A binder for the bacterial elongation factor P C-terminal domain-containing protein faces a surface where acidic, basic and nonpolar side chains lie close together on strands and loops. It has to cover nonpolar groups without stripping water from charges that it cannot pair. All structures described here are generated by a model, and all effects on binding are predicted from them rather than measured.

The target sequence is: MGISLPKTVDLQVTDAPPALKSATVNSELKPATLETGLVVRVPSFIGVGDAVRVDTETGDYLSRAK

The starting design, a helical minibinder of 85 residues, is: GKKLKKLYEELDDIEDEIEDLIEKRSSPEVVKKISQLRNLYITAEEKLERAINSGGDDDDEEEKEIEKLIKKIKKAKKEVKKLIS

This is the structural model for those sequences.
Amino acid sequence: MGISLPKTVDLQVTDAPPALKSATVNSELKPATLETGLVVRVPSFIGVGDAVRVDTETGDYLSRAK
Amino acid sequence: GKKLKKLYEELDDIEDEIEDLIEKRSSPEVVKKISQLRNLYITAEEKLERAINSGGDDDDEEEKEIEKLIKKIKKAKKEVKKLIS
């Protein structure tokens, strides 16, 4: 094995419901489409153009990318 | 104000630690525990984001909740490390 896949990857959101950045933000996750075509559930404050860190094995959202 | 900065730094450290644990996933039990850590982290991240967006004023309750979540995360992290080792 020369190179293994990274455990996490930073990807940009290309399609998602509008980001909720107000004080009344819920803790509900919403579907977002990433630049690779992968659909990942993200917190409500994430929107199109944001970068997110994703677990490559599960396809789950981990955190905002810096 | 200044407490939000400290909490932000703690969450950054926790995120780094979660990434380290993800690299060491070895069993379904470990995967499940890491998912629980991630859910707690995401909740804390969202509360911190909300507090910052509100200007950081009069958010003692949010800061206390974030601190509680961080304590839960650290406890769960120790359990994951035991399962991995």
């Amino acid at each position: 094995m020369g190179i293994s896949l990274p455990k996490t990857v930073d990807l940009q959101v290309t399609d998602a419901p509008p980001a909720l950045k107000s004080a009344t933000v819920n803790s509900e996750l919403k579907p977002a489409t990433l630049e690779t075509g992968l659909v990942v559930r993200v917190p409500s404050f994430i929107g199109v153009g944001d970068a997110v860190r994703v677990d490559t094995e599960t396809g789950d959202y981990l955190s905002r990318a810096k | 104000g200044k407490k939000l900065k400290k909490l932000y730094e703690e969450l950054d450290d926790i995120e780094d630690e979660i990434e380290d644990l993800i690299e060491k996933r070895s069993s379904p039990e470990v995967v499940k525990k890491i998912s629980q850590l991630r859910n707690l982290y995401i909740t804390a991240e969202e509360k911190l984001e909300r507090a910052i967006n509100s200007g950081g004023d009069d958010d003692d309750e949010e800061e206390k909740e974030i601190e509680k979540l961080i304590k839960k995360i650290k406890k769960a992290k120790k359990e994951v490390k035991k399962l991995i080792s």

Every substitution is in the binder. Each variant is made from, and compared with, the working design, meaning the best design so far. The starting design cannot be placed on the target with confidence.

The first variant carries Arg25Val, in the loop after helix 1, where no contacts can yet be assigned. In silico, its affinity declines relative to the working design. It too lacks a reliable binding mode, so contacts cannot explain the decline, and Arg25 stays.

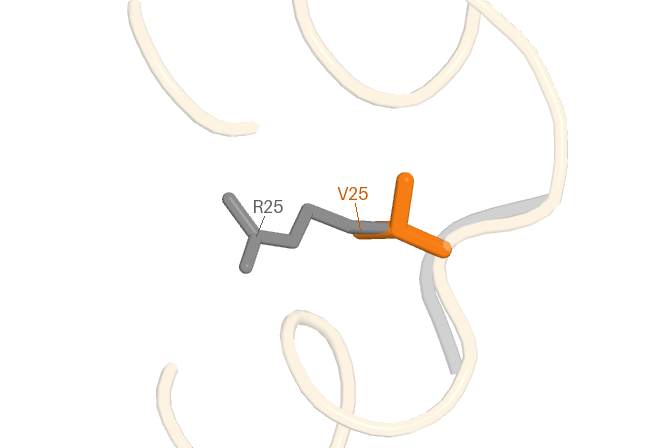
Arg25Val is shown with the old binder overlaid on the new pose, the old side chain in gray and the new in orange; target residues, blue in other close-ups, are too distant to appear. The close-ups each come from a single predicted structure, whose polar contacts are dashed; the text follows the consensus of the predictions, so the two can differ.

Tyr41Arg and Ile42Val alter neighboring helix 2 residues, also without assignable contacts. This binder is predicted to outperform the working design, and both substitutions are kept. A defined complex emerges, with binder Val42 against target Tyr61 and binder Arg41 grazing target Leu62 and Ser63. The smaller valine may let the helix settle against the aromatic ring, although either substitution could be responsible.

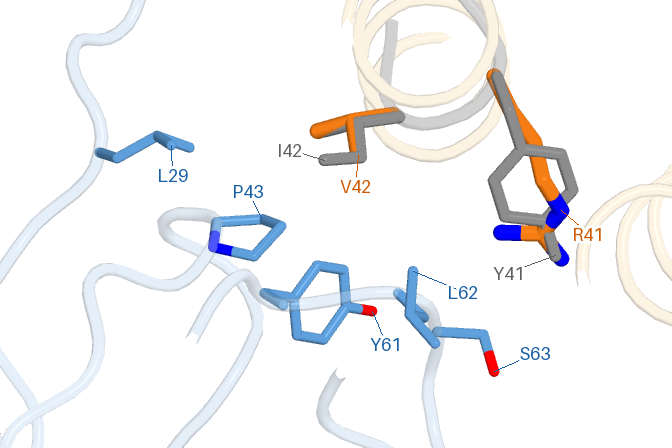
Tyr41Arg and Ile42Val are shown with target Leu29, Pro43, Tyr61, Leu62 and Ser63.

Val31Leu, Arg38Phe, Glu45Asp and Glu49Asp all fall in helix 2. Val31 has no lasting contact, while Arg38 pairs with target Asp60 and lies against target Leu62. Both glutamates rest on target Phe45, with Glu45 hydrogen-bonded to target Tyr61 and Glu49 salt-bridged to target Arg64. Once these substitutions are made, the modelled interaction is severely undermined, and no reliable complex remains. The shorter aspartates may fail to reach their partners despite keeping the charge, but their effect is not isolated.

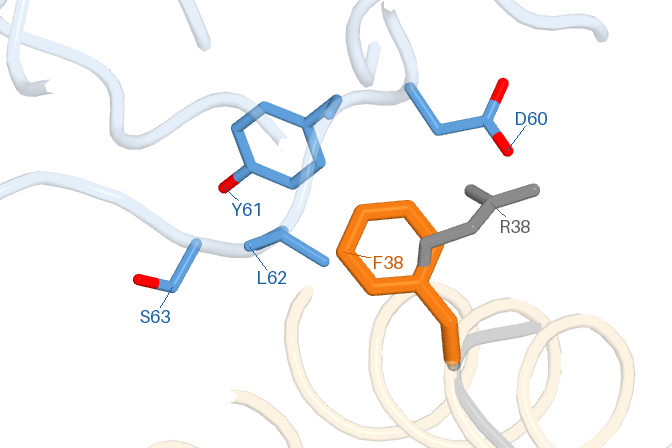
Arg38Phe is overlaid on the earlier pose beside target Asp60, Tyr61, Leu62 and Ser63.

The next variant combines Ile22Pro, Arg41Tyr, Glu45Ala and Glu49Arg. Besides Arg41 and the same glutamates, it replaces Ile22 of helix 1, which sits against target Lys7 and Leu62. The model indicates a much weaker interface and cannot place the binder confidently. Proline may disrupt helix 1, and an arginine at position 49 would face the like charge of target Arg64.

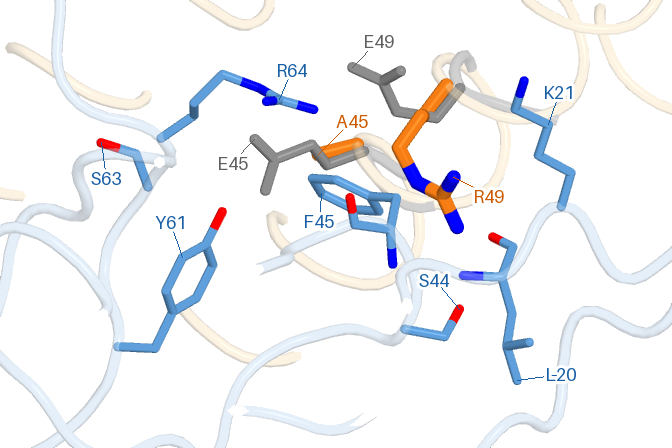
Glu45Ala and Glu49Arg are overlaid on the earlier pose near target Phe45, Tyr61 and Arg64.

Glu23Asn replaces a helix 1 residue lying against target Lys7, and Glu62Met a helix 3 residue that brushes target Val25. One would expect this variant to bind about as tightly as the working design, and it is not adopted. Asn23 still meets target Lys7, suggesting that this contact needs no negative charge. Met62 has no persistent partner, and binder Arg50 loses its packing against target Val25.

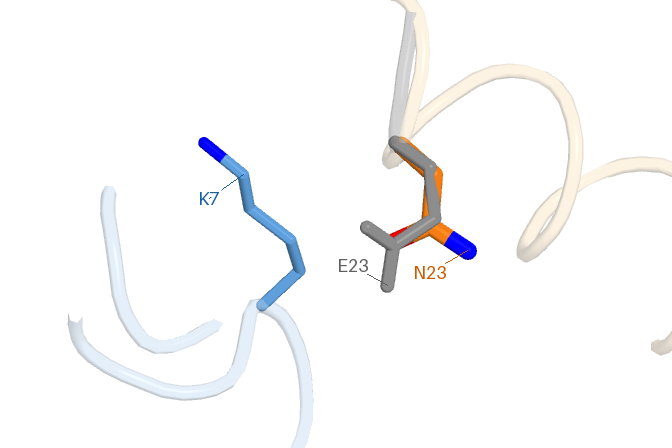
Glu23Asn is shown with target Lys7.

Glu19Gln and Arg25Tyr each remove a charge. Glu19, in helix 1, touches target Thr8 and forms a salt bridge with target Arg53, while Arg25 pairs with target Asp55 and Glu57. Put simply, this binder is predicted to stick far less tightly. It has no dependable pose, plausibly because neutral side chains cannot replace those ion pairs.

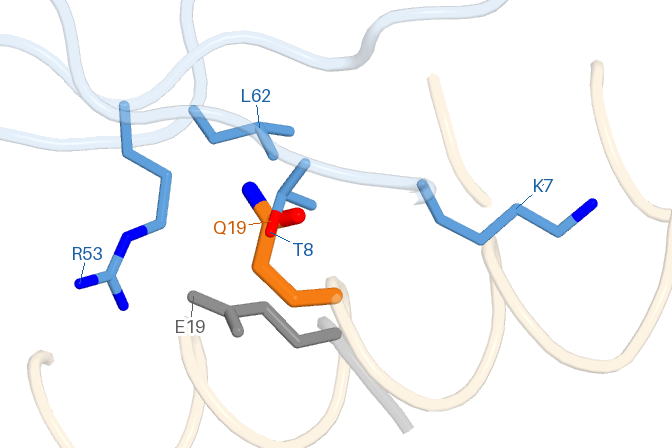
Glu19Gln is overlaid on the earlier pose with target Lys7, Thr8, Arg53 and Leu62.

Glu19Leu and Glu49Pro replace the partners of target Arg53 and Arg64, respectively. The computed affinity declines relative to the working design. Leu19 keeps the contact with target Thr8 but not the salt bridge, and Pro49 disengages. Binder Glu15 gains a hydrogen bond to target Ser63, while binder Ile22 and Arg50 lose their packing against target Lys7 and Val25. Lost charge pairing and a proline within helix 2 are both plausible causes.

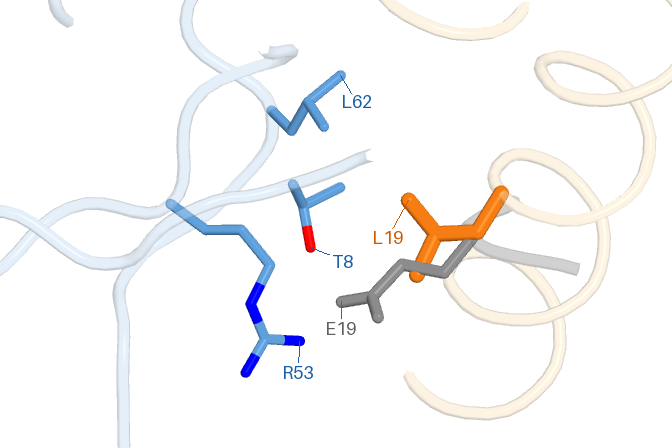
Glu19Leu is shown with target Thr8, Arg53 and Leu62.

Another variant carries Glu15Arg, Asp16Glu, Arg25Pro and Glu49Arg. In helix 1, Glu15 pairs with target Arg53 and touches target Ser63, whereas Asp16 has no regular partner. Arg25 and Glu49 make the salt bridges already described. This binder is predicted to underperform the working design by a wide margin, and its placement becomes uncertain. The likely reason is that arginines now confront target arginines while the loop also gives up its charge pairing.

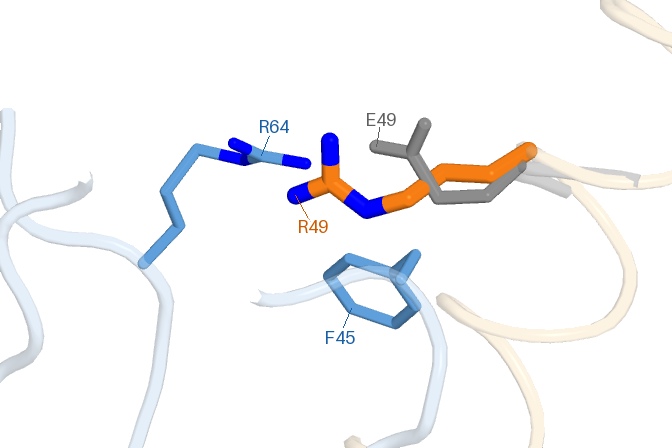
Glu49Arg is overlaid on the earlier pose with target Phe45 and Arg64.

Glu46Ile is paired with Lys82Arg. Glu46, in helix 2, lies against target Pro43 and Phe45 and hydrogen-bonds to the backbone of target Ser44; Lys82, in helix 3, has no stable contact. With these substitutions, the modelled interaction is strengthened, and both are carried forward. Ile46 rests against target Ser27 and Pro43, and binder Arg50 trades packing against target Val25 for a hydrogen bond to its backbone. Since Arg82 remains unengaged, a better nonpolar fit at position 46 is the likelier explanation, though it is not tested alone.

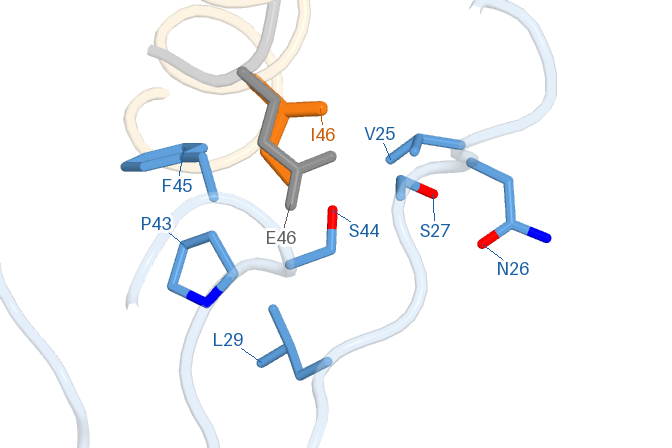
Glu46Ile is shown with target residues including Ser27, Pro43, Ser44 and Phe45.

Glu23Phe, Ser35Thr, Arg41Ser and Arg50Asn are made together. Glu23 touches target Lys7, and Ser35 skims target Asp60. The arginines hydrogen-bond to the target backbone, Arg41 at Leu62 and Arg50 at Ala23 and Val25. According to the model, the interface weakens greatly, leaving no trustworthy pose. Serine may be too short to replace Arg41, but the loss cannot be assigned to one position.

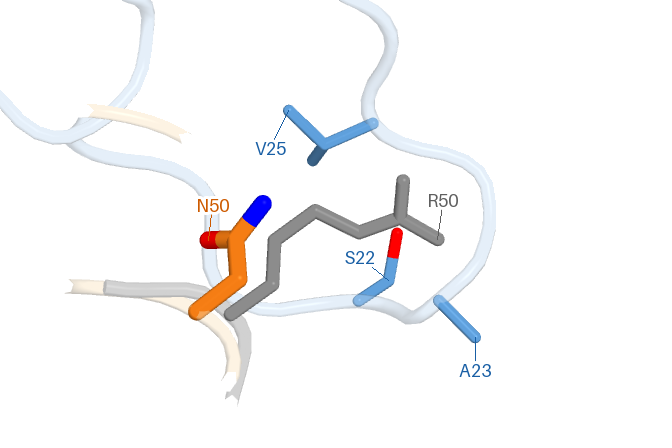
Arg50Asn is overlaid on the earlier pose with target Ser22, Ala23 and Val25.

Thr43Gln changes a helix 2 residue with no lasting contact, and Arg50Ala removes the side chain bonded to the backbone of target Ala23 and Val25. This variant is expected to bind about as tightly as the working design, which stays unchanged. Gln43 finds no partner, while Ala50 nestles against target Val25, perhaps offsetting the lost hydrogen bonds.

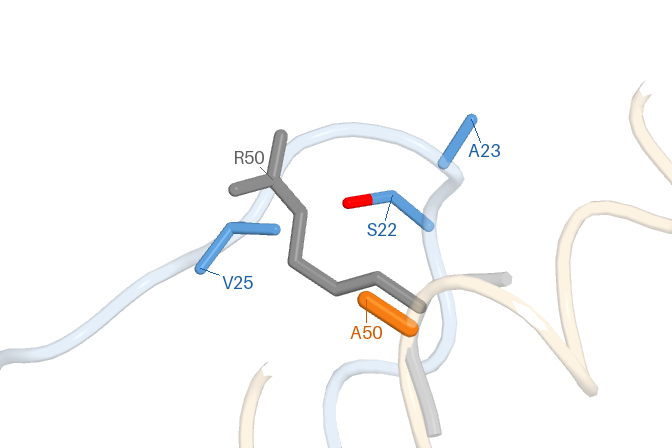
Arg50Ala is shown with target Ser22, Ala23 and Val25.

Ser35Arg, made alone, lengthens a helix 2 side chain that only just reaches target Asp60. The substitution is predicted to make the binder stick more tightly, and it is kept. Arg35 lies along target Thr58 and forms a salt bridge with target Asp60. Its reach and positive charge appear to suit this acidic loop.

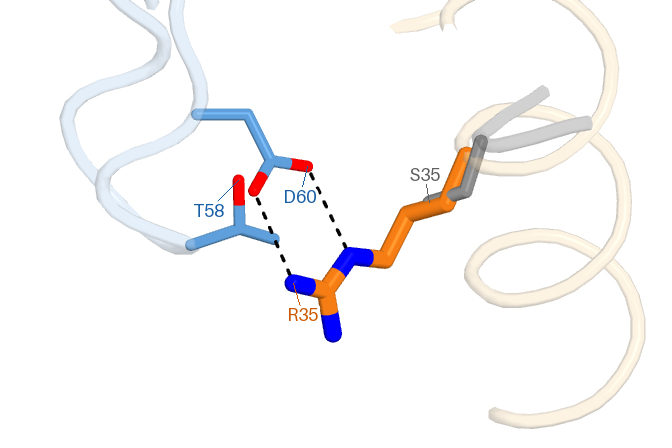
Ser35Arg is shown with target Thr58 and Asp60.

Glu45Ile and Glu49Lys replace the glutamates that cover target Phe45 and bond with target Tyr61 and Arg64. In silico, affinity falls below that of the working design. The binder adopts a different pose, with Ile45 against target Ile3 and Leu5, and Lys49 in marginal contact with target Leu5, Thr56 and Glu57. The shift suggests that one or both glutamates help set the binding orientation.

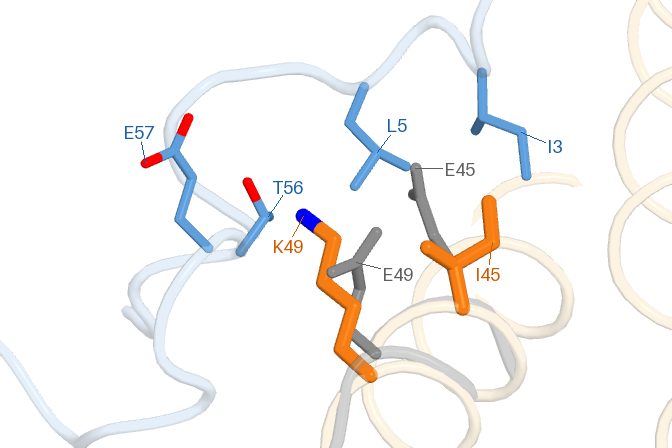
Glu45Ile and Glu49Lys are shown with target Ile3, Leu5, Thr56 and Glu57, with the old binder overlaid on the new pose.

Arg38Asn is combined with Lys47Arg, Asp60Glu and Lys71Arg. Of the replaced binder residues, only Arg38 consistently engages the target, pairing with its Asp60 and touching its Leu62. This binder outperforms the working design in the prediction, and all four substitutions are retained. Asn38 keeps the contact with target Leu62 and hydrogen-bonds to the backbone of target Tyr61, while the other three remain unengaged. With binder Arg35 already serving target Asp60, a backbone bond may be worth more than another positive charge, although Arg38Asn is not isolated.

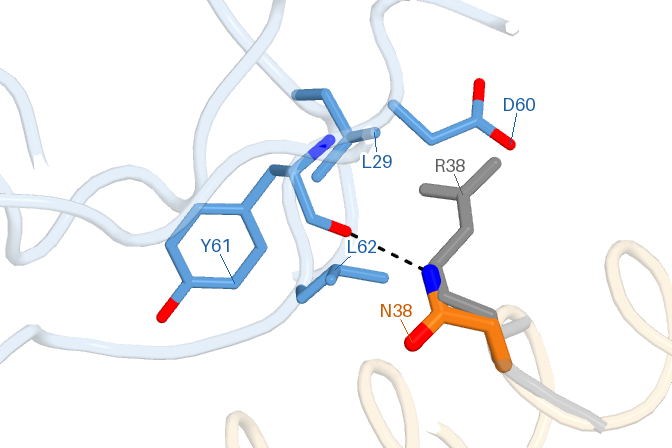
Arg38Asn is shown with target Leu29, Asp60, Tyr61 and Leu62.

Thr43Gln and Arg50Ala recur in this background, where Thr43 still lacks a partner and Arg50 touches target Val25 and bonds to its backbone. Once they are made, the computed interaction is strengthened, and both join the working design. Ala50 fits against target Ala23 and Val25, and Gln43 grazes target Ser27. Binder Arg47 now meets target Val25, and binder Asn53 bonds to the backbone of target Ser22. A small residue may let this target loop approach the helix. The same pair was neutral earlier, so its benefit appears to depend on intervening substitutions, possibly Lys47Arg.

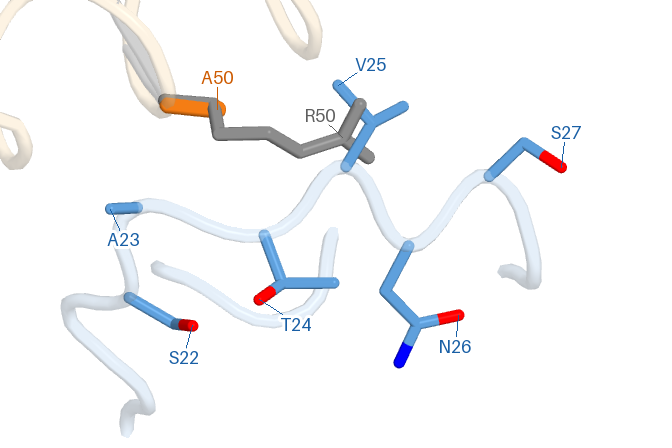
Arg50Ala is shown with the target segment from Ser22 to Ser27.

Glu19Trp and Arg35Leu exchange charged side chains for hydrophobic ones. Glu19 bonds with target Thr8 and Arg53, and Arg35 engages target Thr58 and Asp60. The model finds the interface greatly weakened. Trp19 lies against target Thr8, Arg53 and Leu62, while Leu35 scarcely reaches target Asp55 and Leu62. Binder Glu15 loses its salt bridge to target Arg53, and binder Ile22 and Glu23 lose packing against target Leu62 and Lys7. New polar bonds, from binder Asp12, Glu15 and Asn38 to target Lys66, Ser63 and the Leu62 backbone, apparently fail to compensate.

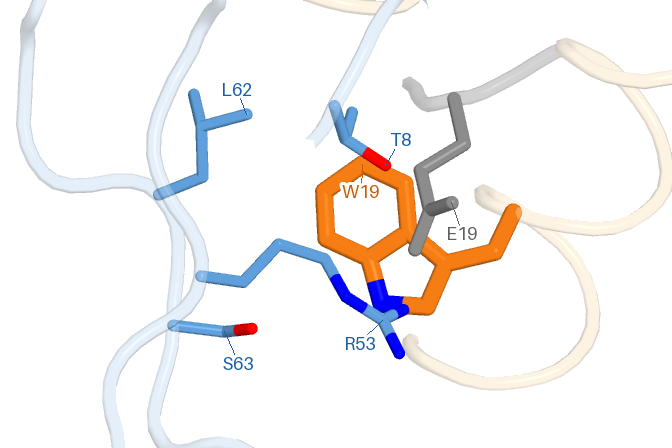
Glu19Trp is shown with target Thr8, Arg53, Leu62 and Ser63.

Lys5Arg and Lys32Arg alter residues in helices 1 and 2 that have no sustained contact with the target. One would expect binding about as tight as that of the working design, and neither is kept. Both arginines preserve the charge and remain unengaged, which probably explains the result.

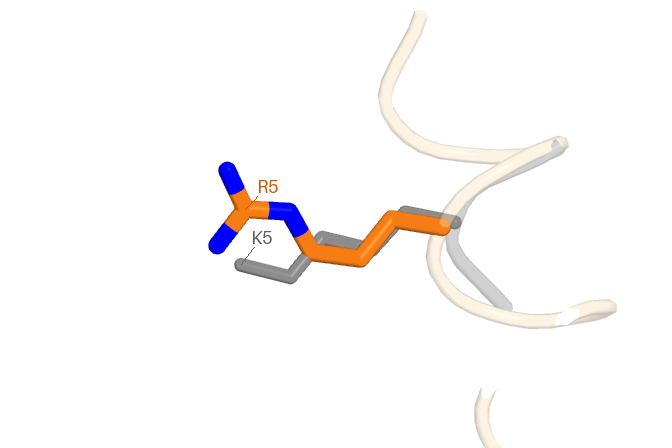
Lys5Arg is shown with no target residue near enough to be drawn.

The best design overall is the one produced by the second introduction of Thr43Gln and Arg50Ala. It also carries Ser35Arg, Arg38Asn, Tyr41Arg, Ile42Val, Glu46Ile, Lys47Arg, Asp60Glu, Lys71Arg and Lys82Arg. It has a confidently modelled interface and is predicted to bind far better than the starting design.

Its sequence is: GKKLKKLYEELDDIEDEIEDLIEKRSSPEVVKKIRQLNNLRVQAEIRLEAAINSGGDDDEEEEKEIEKLIRKIKKAKKEVKRLIS

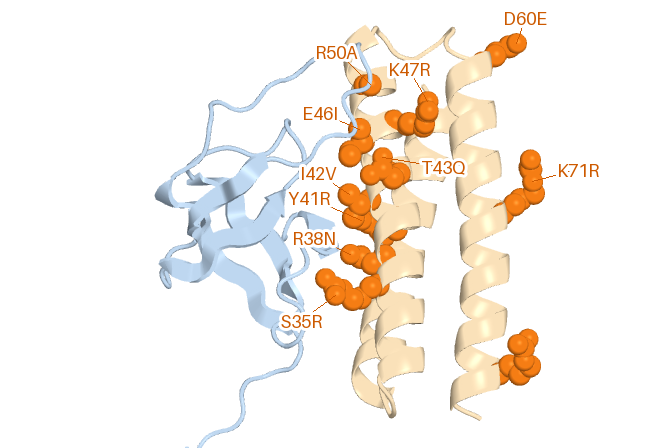
The whole complex is shown with the target in pale blue, the binder in pale orange and the side chains that differ from the start as orange spheres.

The predictions favor a binder that complements the target's charges: glutamates at binder positions 15 and 19 for target Arg53, glutamate at 49 for target Arg64, arginine at 25 for target Asp55 and Glu57, and arginine at 35 for target Asp60. Binder Glu45 offers both packing against target Phe45 and a hydrogen bond to target Tyr61, while binder Asn38 and Arg41 bond to the target backbone. The favored nonpolar contacts are aliphatic, with binder Ile22 near target Leu62, Val42 on target Tyr61, Ile46 on target Pro43 and, in a suitable background, Ala50 against target Ala23 and Val25. Binder Arg47 and Asn53 extend the contact with that same loop.

Most of these preferences are inferred from combined substitutions. Within that limit, the predictions argue against neutralizing or reversing the charges at positions 15, 19, 25, 35 and 49, shortening the glutamates at 45 and 49, placing proline in the interface helices, or trading salt bridges for bulky aromatic side chains.